# Substitutions in a nanobody against Replication factor A protein 3

The target is Replication factor A protein 3 from Ascomycota, possibly a single domain of it: MDKPTPRINVSLCEQFVDQTVRMIVKVKKLKGDTALVDSCGLIEVHLNRDSNFIEGNAFEIIGKINPDLSVNVLTAINFGKDIDFEAVNLVVQVSHKYHELFY

The starting binder is a 120-residue nanobody (VHH): ELQLVESGGGLVQAGGSLTVSCAASGDISSIRAMGWSRQAPGKERELVAEITSLGFTIYADTVKGRFTISRDNAKNTLYLQMNSLKPEDTAMYYCAAKLVGRGSWAFAHWGQGTQVTVSG

The site of interest on the target includes strands bearing Lys29, Lys31, Thr34, Leu36, Leu42, Glu44 and His46. Alongside lie the stretch from Pro67 to Ser70 and the helical residues Val10, Ser11 and Glu14. Numbering is sequential along each chain and follows no antibody scheme.

All structures and effects on binding described here are computed estimates, not measurements. Each trial makes substitutions in the best design so far, called the template.

## Trial 1: S53W+F56V+S104R

Q: If S53W+F56V+S104R were adopted, would it be worth keeping for binding purposes?

A: No, predicted binding declines. The binder's CDR2 loop gains a bulky ring at position 53 and loses one at 56, while CDR3 gains a positive charge. Neither this variant nor the starting design can be placed reliably on the target, so contacts cannot explain the decline. The starting design remains the template.

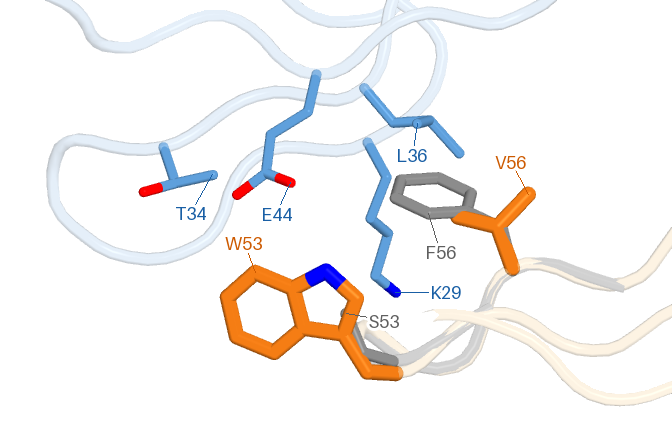
F56V and S53W near target Lys29, Thr34, Leu36 and Glu44, with the old binder laid onto the new pose, old side chains gray, new ones orange and target residues blue. Each close-up shows one of several predicted models, with close polar atoms joined by dashes; the discussion ignores those that don't recur across predictions.

## Trial 2: I58L+V100I

Q: Can I58L+V100I be regarded as beneficial for engagement of the target?

A: Yes, it is predicted to be beneficial, and the binder now takes up a defined position. Its Leu58, in CDR2, rests against target Lys29 and Leu36, while its Ile100, in CDR3, meets target Asp68 and Leu69.

Both substitutions keep hydrophobic character while adjusting shape or reach, which may improve the fit. Neither is tested alone, and the pair enters the template.

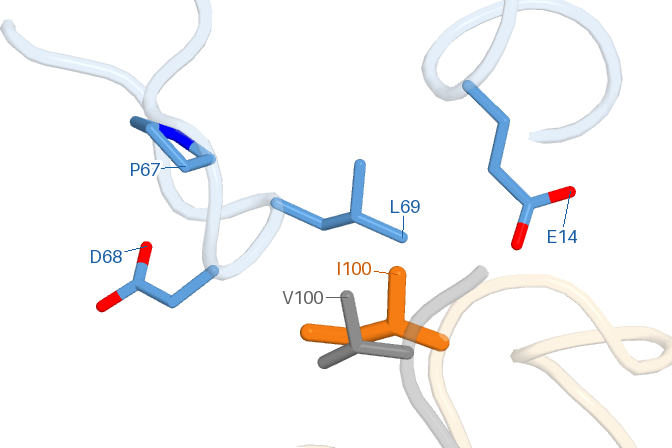
V100I beside target Glu14, Pro67, Asp68 and Leu69.

## Trial 3: L54F+L99V

Q: Would L54F+L99V disrupt binding to the target?

A: No, it is expected to enhance binding. In CDR2, binder Leu54 lies against target Thr34, Glu44 and His46, and the broader Phe54 also reaches Ser70. Its backbone keeps a hydrogen bond to target Glu44, though the one to Lys31 is absent here.

In CDR3, Val99 gives up a marginal contact with target Glu14. Elsewhere, binder Arg32 loses a hydrogen bond to the backbone of target Leu42 and settles against Leu69. Wider coverage by the ring may help, but the cause is not isolated. Both substitutions are carried forward.

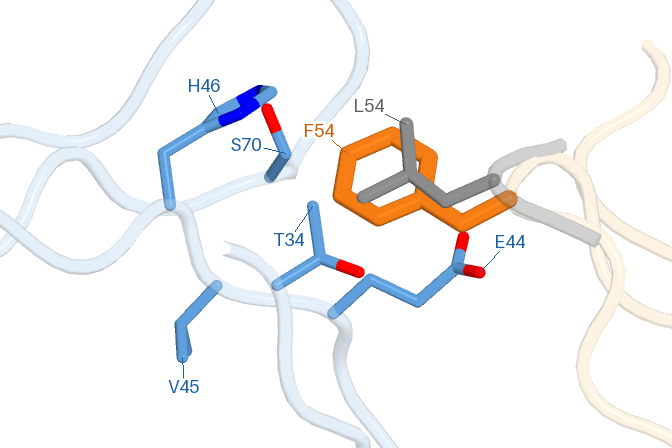
L54F among target Thr34, Glu44, His46 and Ser70.

## Trial 4: R32T+G101R

Q: Suppose R32T+G101R were introduced into the binder. What would happen to its binding?

A: It is predicted to weaken greatly, leaving no dependable binding arrangement. In the template, Arg32 of CDR1 hydrogen-bonds to the backbone of target Asp68 and leans on Leu69, while the backbone of Gly101 in CDR3 bonds to target Glu14.

Threonine may be too short to replace arginine, and a large side chain at 101 may distort the loop. The template is unchanged.

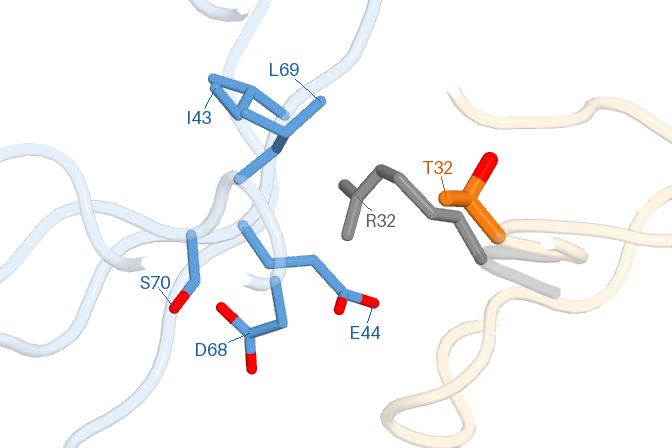
R32T near target Glu44, Asp68, Leu69 and Ser70.

## Trial 5: F54Y+L58V

Q: Is the F54Y+L58V variant worse at binding than the template?

A: Yes, it is modelled as worse. Binder Tyr54 adds hydrogen bonds to target His46 and Asp68 but no longer covers Thr34. The shorter Val58 only grazes target Lys29, Leu36 and Leu42, and binder Arg32 loses its packing against target Leu69.

The lost packing plausibly outweighs the new hydrogen bonds, which must compete with water. Neither substitution is kept.

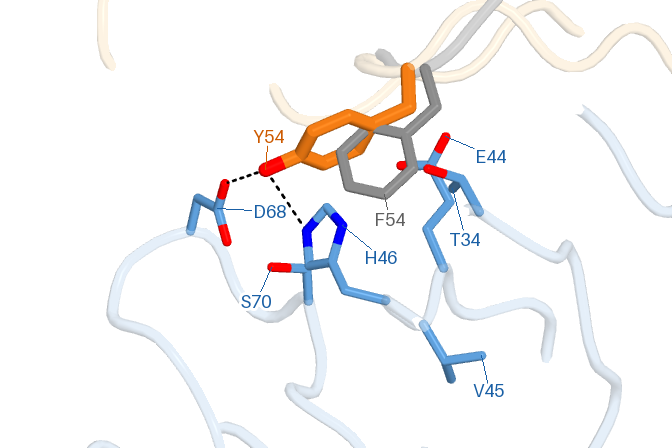
F54Y with target Thr34, Glu44, His46, Asp68 and Ser70.

## Trial 6: S53I+G101P

Q: If S53I+G101P were adopted, would it be worth keeping?

A: No, computed binding declines sharply, and the binder's placement becomes uncertain. Proline has no backbone NH, so it cannot donate a hydrogen bond to target Glu14 as binder Gly101 can, and it also restricts the loop's shape.

Isoleucine meanwhile puts hydrophobic bulk where binder Ser53 skims the charged target Glu44. Either could be responsible, and the template stands.

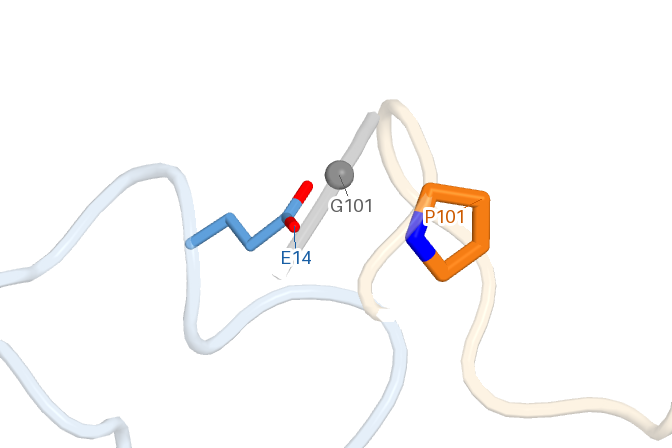
G101P beside target Glu14.

## Trial 7: G103H+W105R

Q: Can G103H+W105R be regarded as beneficial for engaging the target?

A: No, it is predicted to be strongly detrimental, and no convincing complex forms. In the template's CDR3, Gly103 lightly touches target Glu14, and Trp105 covers target Val10 and Ser11.

Histidine may crowd the loop, while arginine brings a charge to a partly nonpolar patch. Their effects cannot be separated, and both are discarded.

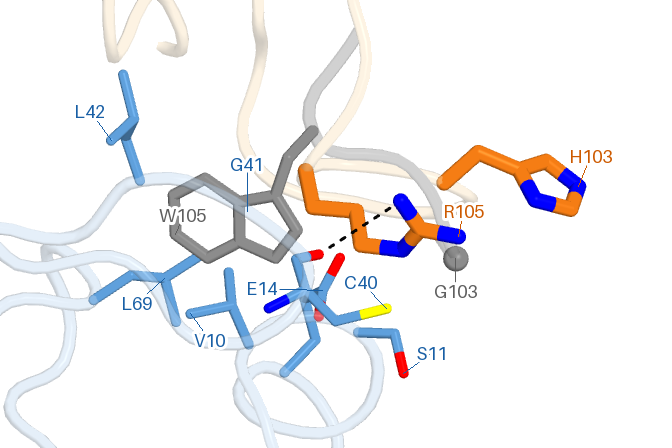
W105R and G103H near target Val10, Ser11, Glu14 and Gly41.

## Trial 8: R32L+F54A

Q: Would R32L+F54A disrupt binding to the target?

A: Yes, modelled binding is weaker. Binder Leu32 cannot make arginine's hydrogen bond and only brushes target Asp68 and Leu69. Binder Ala54 makes backbone hydrogen bonds to target Lys31 and Glu44 but offers none of the ring's packing.

Binder Ser53 gains a hydrogen bond to target Glu44, yet binder Thr52 and Ile100 lose packing against target Glu44 and Asp68, respectively. The interface appears to loosen overall, and the template stays as it is.

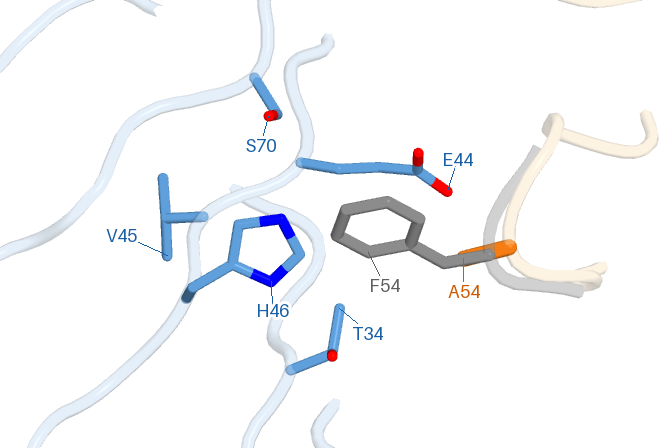
F54A facing target Thr34, Glu44, His46 and Ser70.

## Trial 9: L58W+G101N

Q: Suppose L58W+G101N were introduced. What would happen to binding?

A: It is expected to weaken severely, with no reliable placement of the binder. Tryptophan may be too large for the spot that binder Leu58 fills against target Lys29 and Leu36.

Asparagine may also disfavor the backbone shape that lets binder Gly101 bond to target Glu14. That would fit the arginine and proline results, although each comes with another substitution. The template is retained.

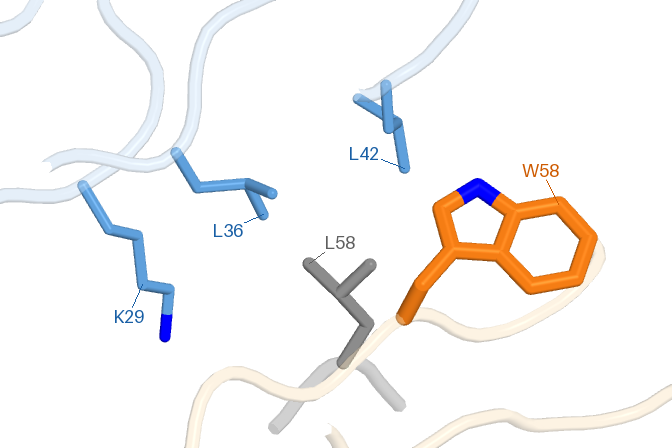
L58W against target Lys29, Leu36 and Leu42.

## Trial 10: R32K+W105P+A108S

Q: Is the R32K+W105P+A108S variant worse at binding than the template?

A: No, it is predicted to be better. Binder Lys32 preserves arginine's contacts with target Asp68 and Leu69 and adds a salt bridge to target Glu44. Binder Pro105 still sits on target Val10 and Ser11 and also meets Gly41, so this patch does not require a large aromatic ring.

Position 108, in CDR3, makes no lasting contact before or after. The charge pair and a stiffer loop are both plausible contributors, and all three substitutions join the template.

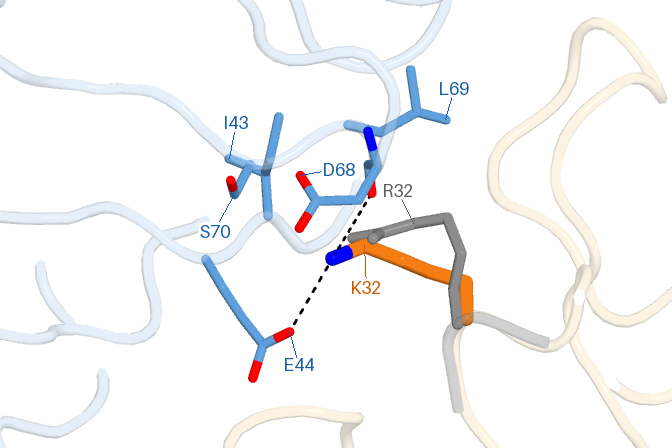
R32K with target Glu44, Asp68, Leu69 and Ser70.

## Trial 11: V99R+I100N

Q: If V99R+I100N were adopted, would it be worth keeping for binding?

A: No, predicted binding falls steeply, and the complex is no longer well defined. Binder Ile100 supplies a nonpolar surface against target Asp68 and Leu69, which polar asparagine probably replaces poorly.

Binder Val99 has only a glancing contact with target Glu14. Arginine might seem a natural partner for that acid, but any attraction fails to rescue this pair. The template does not change.

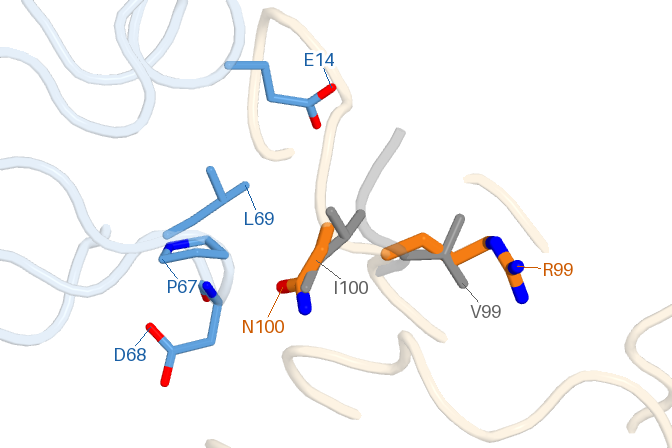
I100N and V99R, with the variant laid onto the earlier design's pose, near target Glu14, Pro67, Asp68 and Leu69.

## Trial 12: T52N+F54S

Q: Can T52N+F54S be regarded as beneficial for engagement of the target?

A: No, it is computed to be highly detrimental, leaving the binder's position unresolved. In the template's CDR2, Thr52 both hydrogen-bonds to and nestles against target Glu44, while Phe54 spans target Thr34, Glu44, His46 and Ser70.

Serine is probably too small to cover that surface, as alanine is, and asparagine may misalign the bond to target Glu44. Neither is carried forward.

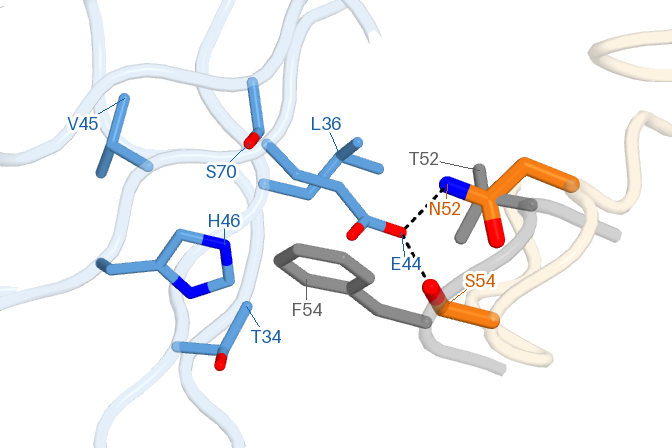
F54S and T52N near target Thr34, Leu36, Glu44 and His46.

## Trial 13: I100K+G101N

Q: Would I100K+G101N disrupt binding to the target?

A: Yes, predicted binding is badly disrupted, and no trustworthy arrangement emerges. Lysine could in principle pair with target Asp68, but it replaces the branched hydrophobic side chain that lies against Asp68 and Leu69.

Binder Gly101, with its backbone bond to target Glu14, is also replaced again, so lysine cannot be singled out. The template is kept.

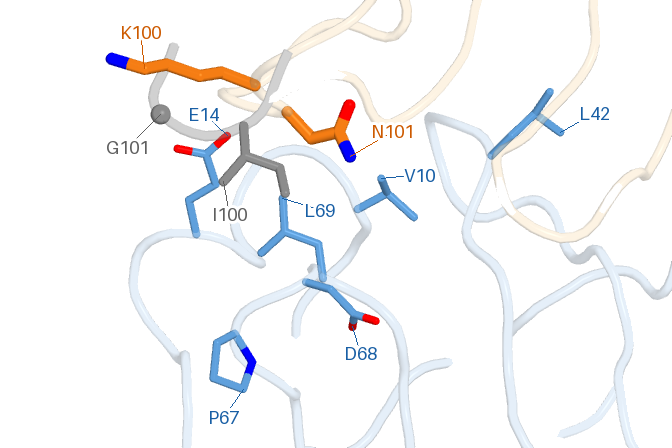
I100K and G101N, with the variant laid onto the earlier design's pose, near target Glu14, Asp68 and Leu69.

## Trial 14: F54L+R102S

Q: Suppose F54L+R102S were introduced into the binder. What would happen to its binding?

A: Little change is predicted. Binder Leu54 keeps the backbone bonds and most of the ring's packing, missing only target Ser70. In CDR3, Ser102 loses the backbone hydrogen bond that Arg102 makes to target Glu14, and binder Lys32 loses its bond to target Asp68.

This suggests that leucine can serve at 54 and that Arg102 is dispensable. It also cautions against crediting phenylalanine alone in trial 3. With no clear gain, the template stays.

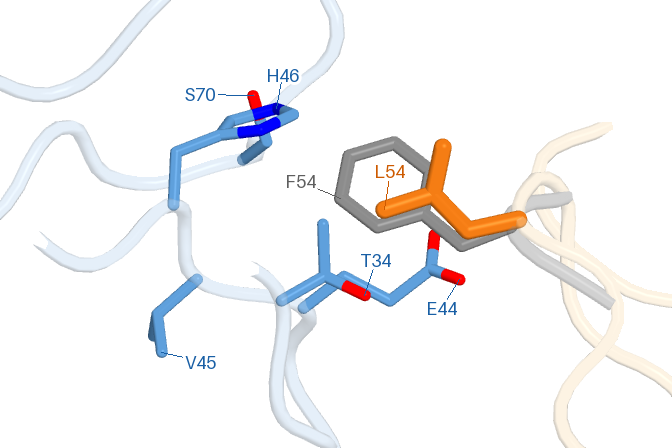
F54L among target Thr34, Glu44, His46 and Ser70.

## Trial 15: K32R+E50I

Q: Is the K32R+E50I variant worse at binding than the template?

A: Yes, it is modelled as far worse, with no settled position on the target. Restoring binder Arg32 risks the salt bridge to target Glu44, but earlier templates dock with arginine there.

Suspicion therefore leans toward E50I, in CDR2, or toward the combination. Binder Glu50 makes only faint contact with target Leu42, so the contacts do not explain so large a loss. Both substitutions are set aside.

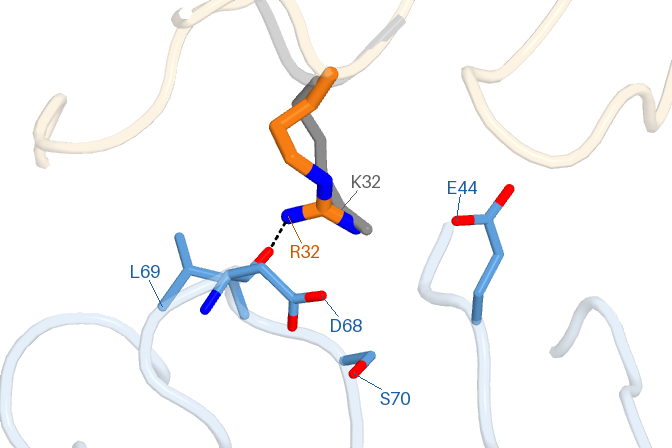
K32R beside target Glu44, Asp68, Leu69 and Ser70.

## Trial 16: R102E+S104V

Q: If R102E+S104V were adopted, would it be worth keeping for binding purposes?

A: Yes, predicted binding improves. Where binder Ser104 only skirts target Glu14, Val104 makes a backbone hydrogen bond to it and also rests against target Leu69.

Binder Glu102 gives up arginine's backbone bond and scarcely contacts target Glu14, which may limit repulsion between the acids. The added packing is a plausible source of the gain, though valine is not tested alone. Both substitutions enter the template.

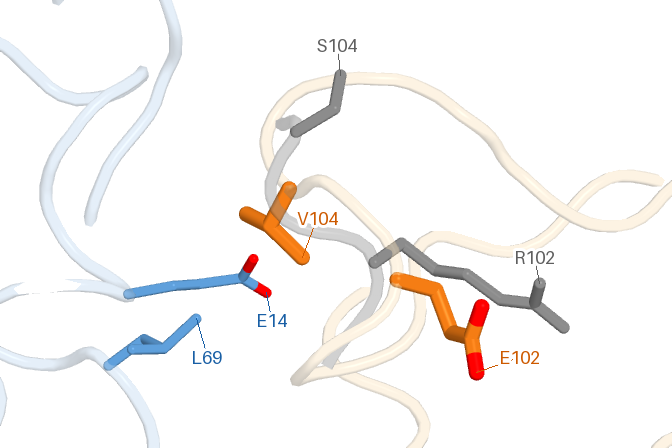
S104V and R102E near target Glu14 and Leu69.

## The resulting design

The best design overall is that of trial 16, which carries R32K+L54F+I58L+L99V+V100I+R102E+S104V+W105P+A108S. It is predicted to bind far better than the start, with a confidently modelled interface.

Its sequence is: ELQLVESGGGLVQAGGSLTVSCAASGDISSIKAMGWSRQAPGKERELVAEITSFGFTLYADTVKGRFTISRDNAKNTLYLQMNSLKPEDTAMYYCAAKVIGEGVPAFSHWGQGTQVTVSG

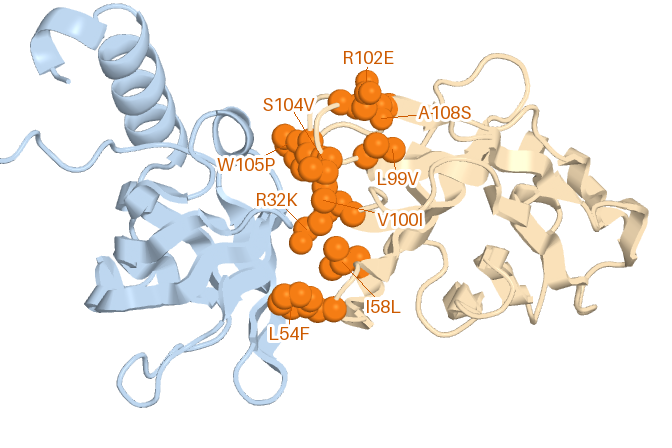
The whole final complex, with the target pale blue, the binder pale orange and side chains that differ from the start as orange spheres.

## What this target wants from a binder

The predictions favor polar partners around target Glu44: a salt bridge from binder Lys32 and hydrogen bonds from the small Thr52 and Ser53. On the neighboring strands they favor hydrophobic cover. Phenylalanine, or perhaps leucine, suits binder position 54 over target Thr34 and His46. Binder Phe56 spreads across target Lys29 to Lys31 and Thr34 to Leu36, and a medium-sized leucine at 58 meets target Lys29, Leu36 and Leu42.

In CDR3, the predictions favor backbone hydrogen bonds to target Glu14, made by binder Gly101, Gly103 and Val104. Compact nonpolar side chains surround these bonds, with binder Ile100 and Val104 on target Leu69 and binder Pro105 on target Val10, Ser11 and Gly41.

In the binder, the predictions argue against replacing the glycines at 101 and 103, making 100 polar, putting a small residue at 54, resizing 58 or removing the long basic side chain at 32. Glu50 may also be best left alone. Because every trial combines substitutions, each of these preferences remains an inference.